User: The target is a PilN domain-containing protein from Enterobacterales.

Target sequence: MWLTALDSDATNGLRLRGLSRSPAAITQFERRLAGMPALPRLRLAEVTQRDDGLYSFHLAAQWGRDG

Starting nanobody, numbered sequentially along its chain: QVKLQQSGGGLVQPGGSLRLSCAASESVSNVLAMGWYRQAPGNQRELVATIIHGGGTYYADSVKGRFTISRDNAKNTVYLQMNNLEPGDTAVYYCNLVAVTPPARLYEYWGQGTQVTVSS

Here is the predicted structure of the unmutated complex.
Amino acid sequence: MWLTALDSDATNGLRLRGLSRSPAAITQFERRLAGMPALPRLRLAEVTQRDDGLYSFHLAAQWGRDG
Amino acid sequence: QVKLQQSGGGLVQPGGSLRLSCAASESVSNVLAMGWYRQAPGNQRELVATIIHGGGTYYADSVKGRFTISRDNAKNTVYLQMNNLEPGDTAVYYCNLVAVTPPARLYEYWGQGTQVTVSS
Repeated sequence: MWLTALDSDATNGLRLRGLSRSPAAITQFERRLAGMPALPRLRLAEVTQRDDGLYSFHLAAQWGRDG
Repeated sequence: QVKLQQSGGGLVQPGGSLRLSCAASESVSNVLAMGWYRQAPGNQRELVATIIHGGGTYYADSVKGRFTISRDNAKNTVYLQMNNLEPGDTAVYYCNLVAVTPPARLYEYWGQGTQVTVSS
């Protein structure tokens, strides 16, 4: 698993994009991030399997959301 | 190895102001967040403020409107401006940095702590 982008958006959001050979690795990474109080809760927004078999993923969150 | 060096803090009267600084010893790639925690004797460490990649900020309810977090990326430094201090703000303040390095390793770094004391 490796990250391909770290972005922000106009809503002061945080977005992580990456690739993985394993969906389980993506879920494990999401859980590690969720355990960090300094970060907003990053949720898996999208997972797409590419033609080459890799999983492209997108985690997204922002501060100030109800929840 | 990245080290976080804190400065500022000290003794101040209620209503006073202090500015905390936290400088990373080197540039850190893919910083997700920098922030400040505090711990008073007998209490658990609590998040005070954080600034995430792209500039979004969060403040604990107890400090909203009084504390401001800011970042100087050129100096690898985060600041906490603390205004209108109250005795309840007395604590050791810790700087924190969360980063992801290639391929996807998550790292967390802590400063050494600085005492803030608000007393008459």

All structures and outcomes here are computed from modelled interfaces, not measured.

How does a mutant with Ile52Phe and Leu106Ile compare with the start?

Reply: It underperforms badly in silico. The binder's Ile52, in CDR2, rests against target Pro40 and Trp63, while its Leu106, in CDR3, meets the target helix at Arg32 and Leu33, plus nearby Met36. The mutant has no reliable pose, and either change could be responsible.

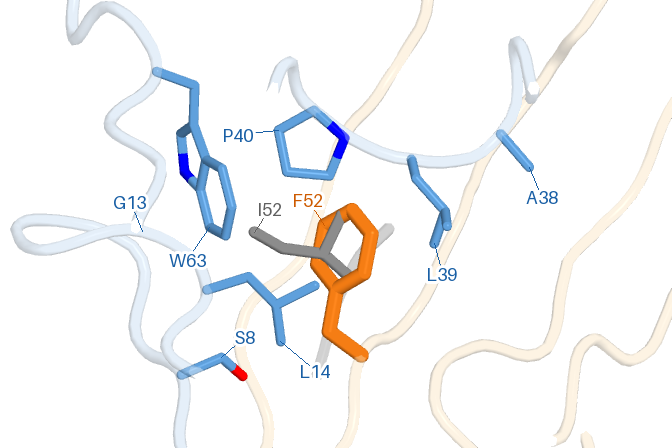
Ile52Phe near target Pro40 and Trp63, with the old side chain gray, the new one orange and target residues blue. These views use one predicted model apiece and draw its polar contacts as dashes; only those that persist from model to model count as bonds in the text.

User: What about Pro102Thr in CDR3?

Reply: It performs about the same in silico, so the start remains the running best. Neither side chain holds a steady target contact. Nearby, a backbone hydrogen bond from binder Pro103 to target Leu3 gives way to one from binder Ala104 to target Met1.

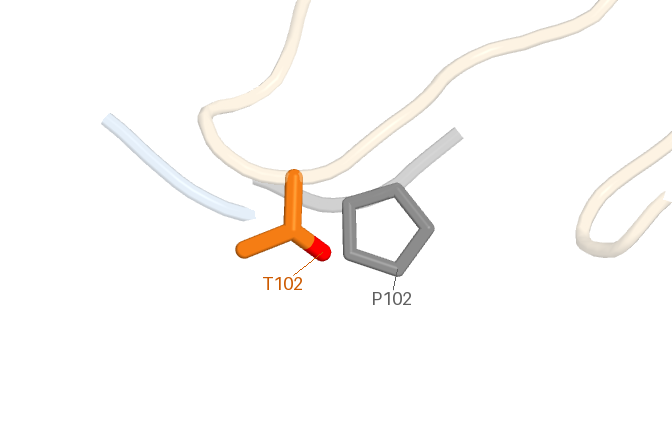
Pro102Thr, with no target residue close enough to draw.

User: And Asn96Arg with Leu106Met, both in CDR3?

Reply: The pair is predicted to destabilize the complex severely. Binder Asn96 only grazes target Ala38, so a long, charged arginine may not fit, while methionine could disturb the helix contact. With no dependable pose, both ideas remain guesses.

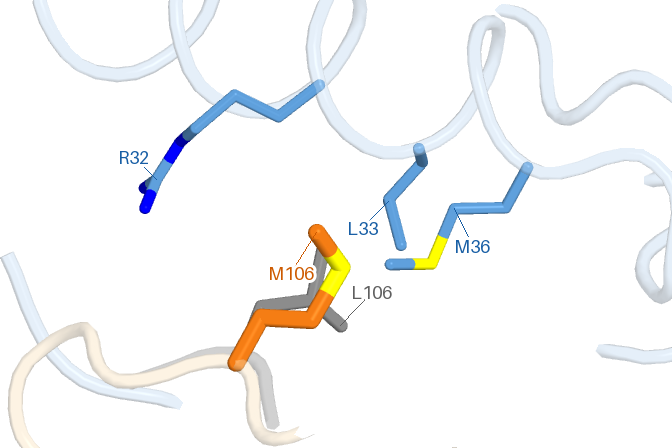
Leu106Met laid onto the earlier design's pose, near target Arg32, Leu33 and Met36.

User: How do Ala33Glu, His53Leu and Ala104Ser fare together?

Reply: They underperform by a wide margin in silico, and no convincing pose emerges. Originally, binder Ala33 in CDR1 touches target Ala38, His53 in CDR2 meets target Leu6, Asp7 and Leu14, and Ala104 meets target Met1. Burying glutamate's charge could be costly, but no change is isolated.

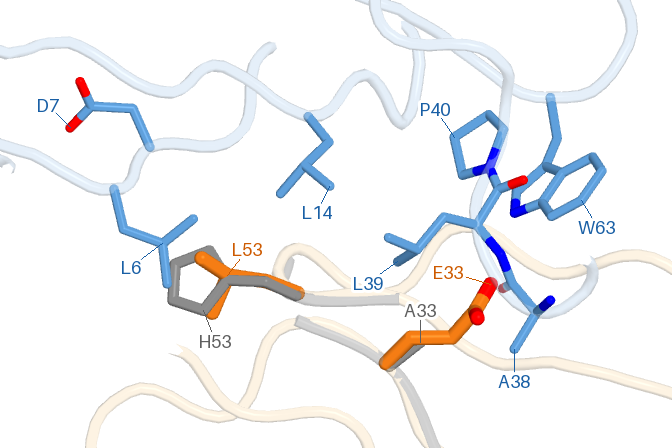
His53Leu and Ala33Glu laid onto the earlier design's pose, near target Leu6, Asp7, Leu14 and Ala38.

User: What does Ala33Asn do alone?

Reply: Strong destabilization is predicted, with no trustworthy pose. The binder's methyl group sits against target Ala38, and a polar amide there may lack the hydrogen-bond partners it needs.

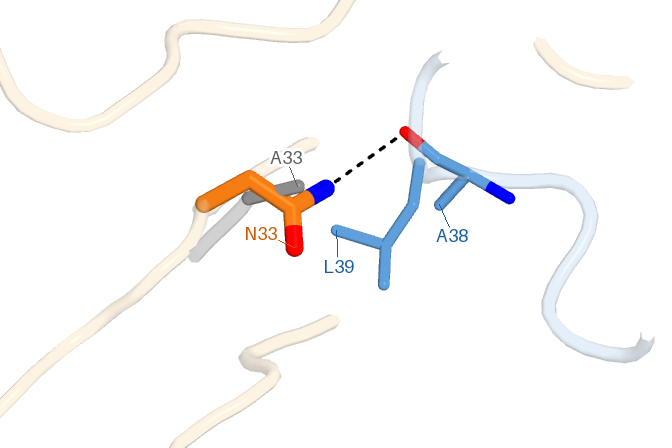
Ala33Asn beside target Ala38 and Leu39.

User: What about Leu32Phe, His53Arg and Gly54Ile?

Reply: This mutant underperforms heavily in silico. Binder Leu32 in CDR1 nestles against target Leu6 and Leu39, His53 lies along the strands, and Gly54 skims target Ser8. All the replacements are larger, so crowding is plausible, but the pose is too uncertain to tell.

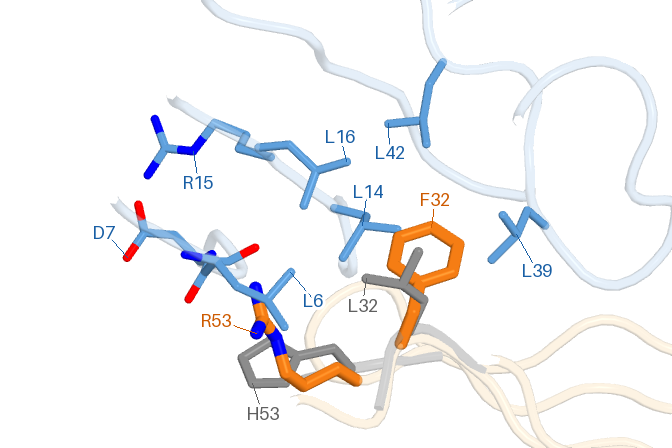
Leu32Phe and His53Arg laid onto the earlier design's pose, near target Leu6, Asp7, Leu14 and Leu39.

User: And Tyr58Arg in CDR2?

Reply: It is predicted to stabilize the complex and becomes the running best. Both side chains lie against target Trp63. Arginine may add a cation–π attraction to that ring, though the contacts don't establish this. The gain comes despite binder Pro103 losing its backbone bond to target Leu3.

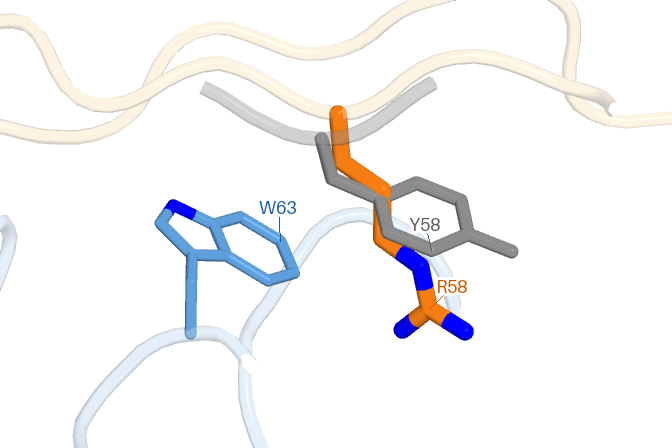
Tyr58Arg beside target Trp63.

User: How does Leu106Ile do on that background?

Reply: Predicted stability is essentially unchanged, so leucine stays. Isoleucine keeps the same hydrophobic contacts and adds target Phe29, while binder His53 loses target Leu14. This tolerance points to Ile52Phe as the problem in the first mutant, although the background differs.

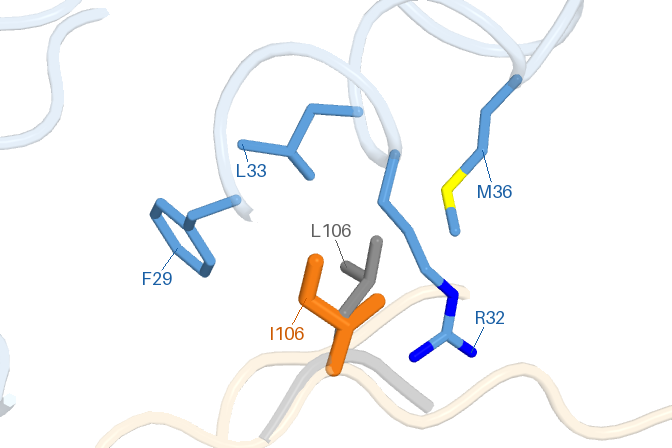
Leu106Ile against target Phe29, Arg32, Leu33 and Met36.

User: What about Ala33Tyr?

Reply: In silico it ties with the running best and isn't kept. The ring reaches target Leu39 as well as Ala38, and binder Arg58 gains a hydrogen bond to the backbone of target Gly64. Size alone therefore seems not to explain asparagine's result.

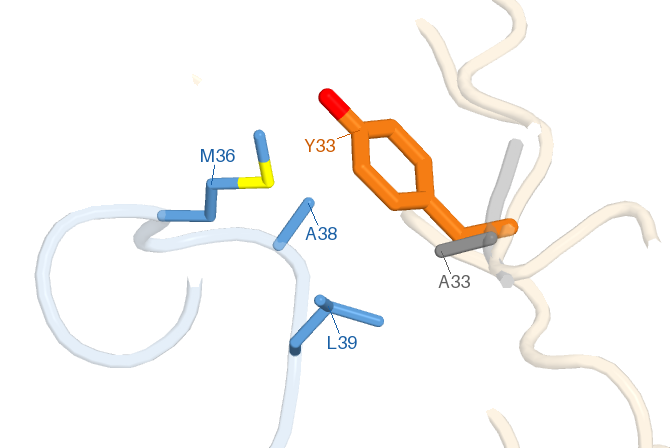
Ala33Tyr near target Met36, Ala38 and Leu39.

User: And Thr50Val with Arg58Asn, both in CDR2?

Reply: Together they are predicted to destabilize the complex. Valine keeps threonine's packing on target Ala38 and Trp63, but lacks the hydroxyl that bonds to the Ala38 backbone. Asparagine still touches target Trp63, without arginine's charge. Either loss could matter.

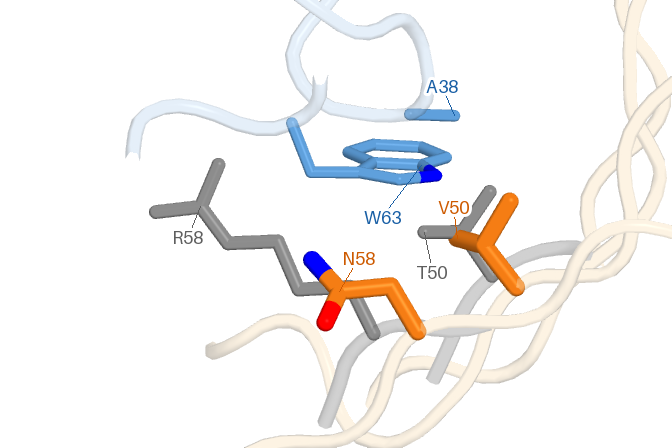
Thr50Val and Arg58Asn near target Ala38 and Trp63.

User: How about Thr50Tyr with Pro103Tyr?

Reply: The mutant comes out level in silico, and neither change is kept. Binder Tyr50 gives up the hydrogen bond and target Trp63 but gains target Leu39. Tyr103 stays peripheral, while binder Pro102 forms a backbone bond with target Leu3 and Ala104 reaches target Leu3 and Phe29. Gains may be offsetting losses.

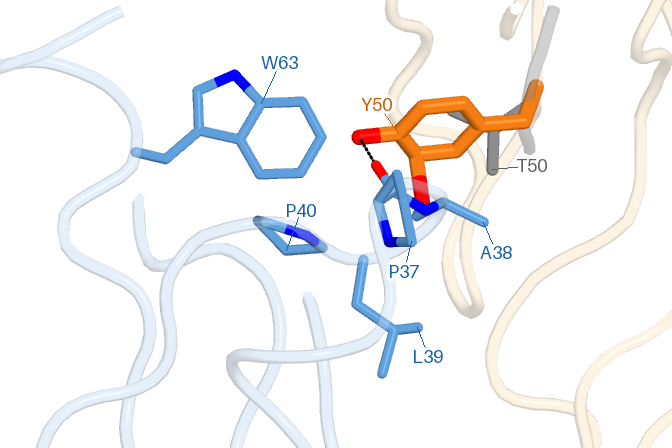
Thr50Tyr near target Ala38, Leu39 and Trp63.

User: What does Ala33Arg do?

Reply: It is predicted to destabilize the complex sharply, leaving no credible pose. Alanine's contact, target Ala38, belongs to a nonpolar loop that probably offers little to compensate a buried charge.

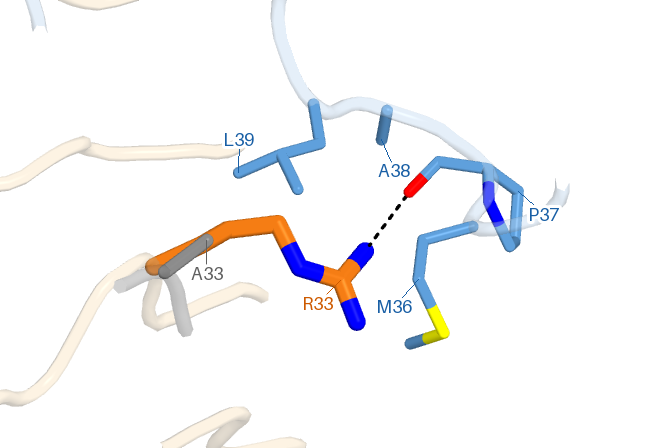
Ala33Arg near target Met36, Pro37, Ala38 and Leu39.

User: And Gly54Asn in CDR2?

Reply: It underperforms in silico. Asparagine packs against target Ser8, which glycine only brushes, but binder Ile52 loses target Pro40 and binder Val100 loses target Phe29. The added side chain may nudge the nanobody off better hydrophobic contacts.

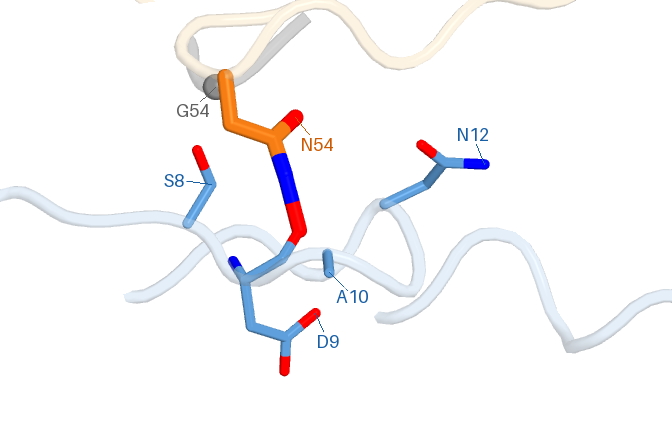
Gly54Asn near target Ser8, Asp9, Ala10 and Asn12.

User: What about Pro102Thr with Pro103Ala?

Reply: This pair outperforms the running best in silico and replaces it. Binder Thr102 forms a backbone hydrogen bond with target Leu3, although Ala103 hardly touches the target. Binder Ala104 trades target Trp2 for Leu3 and Phe29, and binder Leu106 also reaches Phe29. Removing the rigid prolines may let CDR3 settle, but the Thr50Tyr, Pro103Tyr mutant makes similar contacts without a gain.

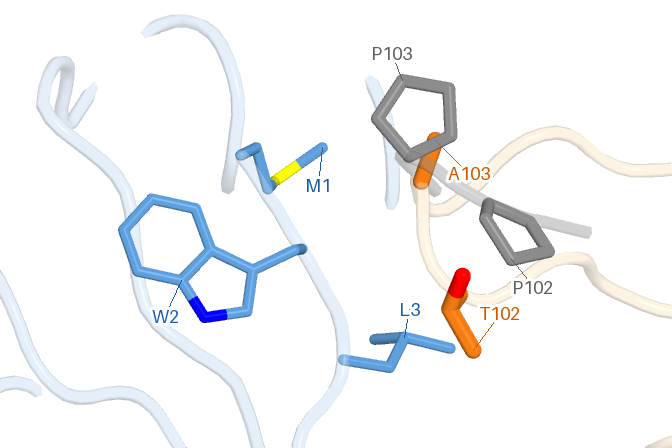
Pro103Ala and Pro102Thr near target Met1, Trp2 and Leu3.

User: How do Ala33Ser, Gly56Ser and Asn96Val fare?

Reply: They are predicted to stabilize the complex, and all carry forward into the new running best. Binder Ser33 hydrogen-bonds to the backbone of target Ala38, Val96 packs on target Pro37, and neighboring Val98 gains target Pro37 and Leu39. Ser56, in CDR2, only skims target Trp63. A small hydroxyl and a compact hydrophobe plausibly suit this loop's backbone and nonpolar side chains, though credit can't be divided.

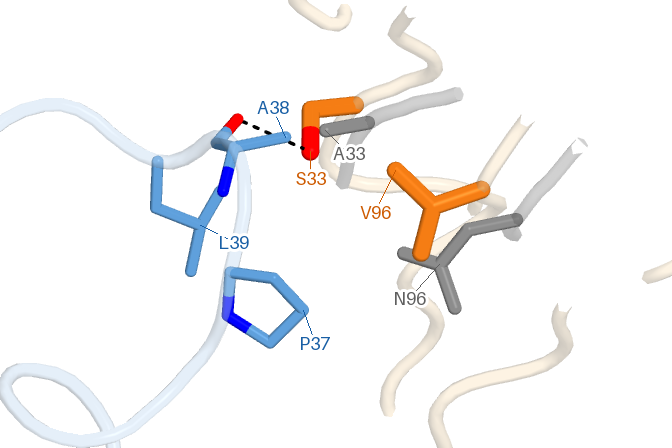
Ala33Ser and Asn96Val against target Pro37, Ala38 and Leu39.

User: And Ser33Phe?

Reply: It underperforms drastically in silico. The ring contacts target Ala38 and Leu39, but serine's hydrogen bond disappears. The binder's framework Tyr37 also loses its bond to target Ala38, and both it and binder Val98 lose target Pro37. The ring may pry this loop away. Tyrosine's earlier tie was against alanine and before Val96 arrived, so context may matter.

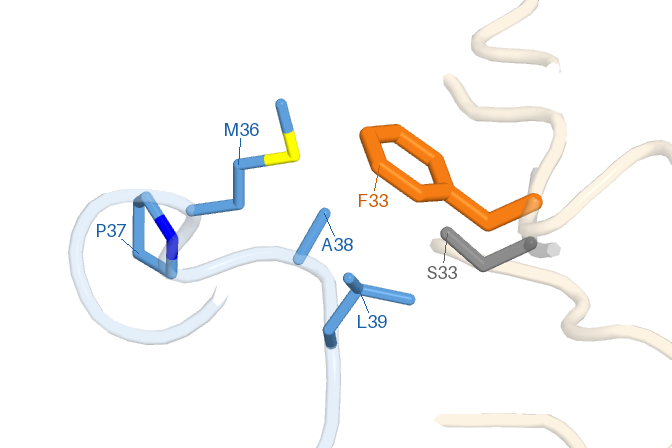
Ser33Phe near target Met36, Pro37, Ala38 and Leu39.

User: What about Thr101Ser with Thr102Pro?

Reply: Predicted stability barely moves, and the threonines stay. Binder position 101 still only brushes target Leu3, and proline at 102 keeps the backbone bond to it, presumably through its carbonyl. This hints that Pro103Ala mattered more in the earlier pair.

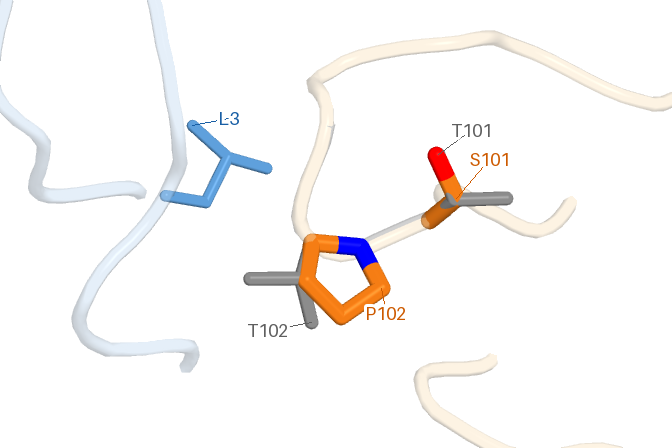
Thr102Pro and Thr101Ser beside target Leu3.

User: And Thr102Pro, Ala103Arg and Ala104Pro together?

Reply: A large destabilization is predicted. The backbone bond to target Leu3 survives, Arg103 stays peripheral, and Pro104 adds target Met1 to Leu3 and Phe29. Farther off, binder Val98 and framework Trp110 lose target Pro37. A stiffer CDR3 may shift the fit, with Ala103Arg and Ala104Pro the likelier causes, since Pro102 is tolerated elsewhere.

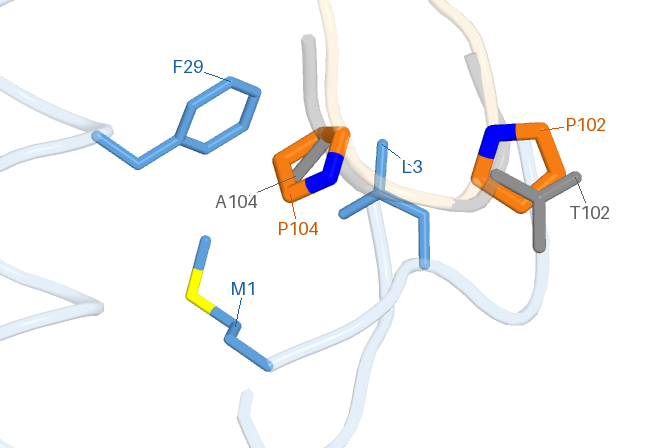
Ala104Pro and Thr102Pro near target Met1, Leu3 and Phe29.

User: What does Val98Asn do in CDR3?

Reply: The mutant underperforms in silico, so valine stays. Valine packs against target Met36, Pro37 and Leu39. Asparagine keeps Met36 and hydrogen-bonds to the Pro37 backbone, but loses the other packing, and binder Glu108 loses target Met36. The new bond apparently cannot repay the lost hydrophobic contact.

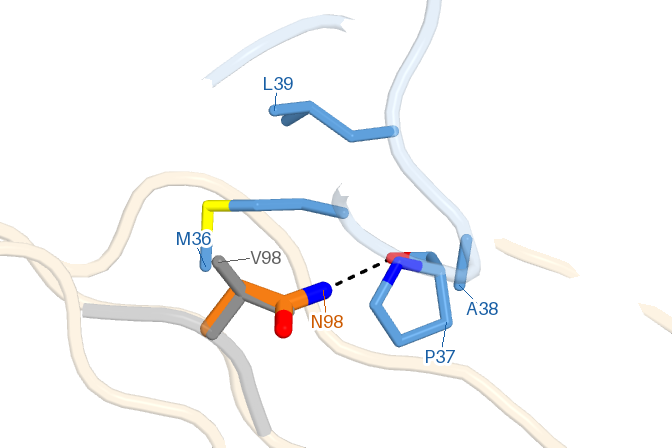
Val98Asn near target Met36, Pro37, Ala38 and Leu39.

User: Which design is best overall?

Reply: The one carrying Ala33Ser, Gly56Ser, Tyr58Arg, Asn96Val, Pro102Thr and Pro103Ala. It far outperforms the start in silico, and its interface is modelled with confidence.

Its sequence: QVKLQQSGGGLVQPGGSLRLSCAASESVSNVLSMGWYRQAPGNQRELVATIIHGGSTRYADSVKGRFTISRDNAKNTVYLQMNNLEPGDTAVYYCVLVAVTTAARLYEYWGQGTQVTVSS

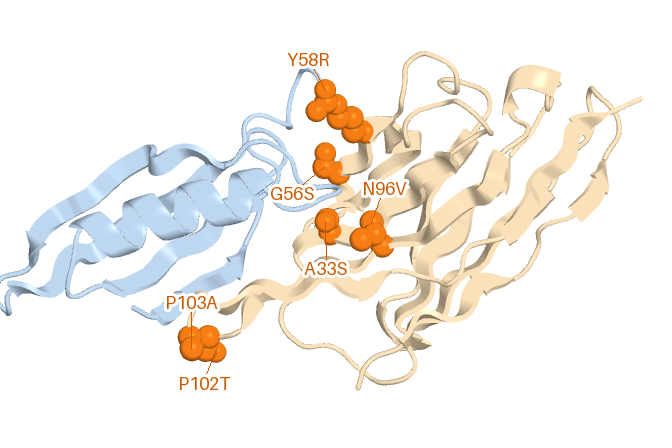
The whole final complex, with the target pale blue, the binder pale orange and side chains that differ from the start as orange spheres.

User: What does this target want from a binder?

Reply: The predictions favor a close fit around the target loop from Met36 to Pro40. Binder Ser33, Tyr37 and Thr50 offer hydroxyls to the backbone of target Ala38, while Val96, Val98 and Trp110 pack against target Pro37.

On either side, they favor aliphatic residues: binder Leu32 against target Leu6, Leu16 and Leu39, Ile52 against target Pro40 and Trp63, and Val100, Ala104 and Leu106 around target Phe29. Binder His53 covers target Leu6, Asp7 and Leu14, and arginine beats tyrosine at binder 58, beside target Trp63. Binder 102 holds target Leu3 through its backbone, so threonine or proline serves.

They disfavor asparagine, arginine and, in the final design, phenylalanine at binder 33, as well as asparagine at 54 or 98. Phenylalanine at 52 and Arg103 with Pro104 are suspect, though seen only alongside other changes. Extra contacts tend not to help when they come at the cost of the central loop.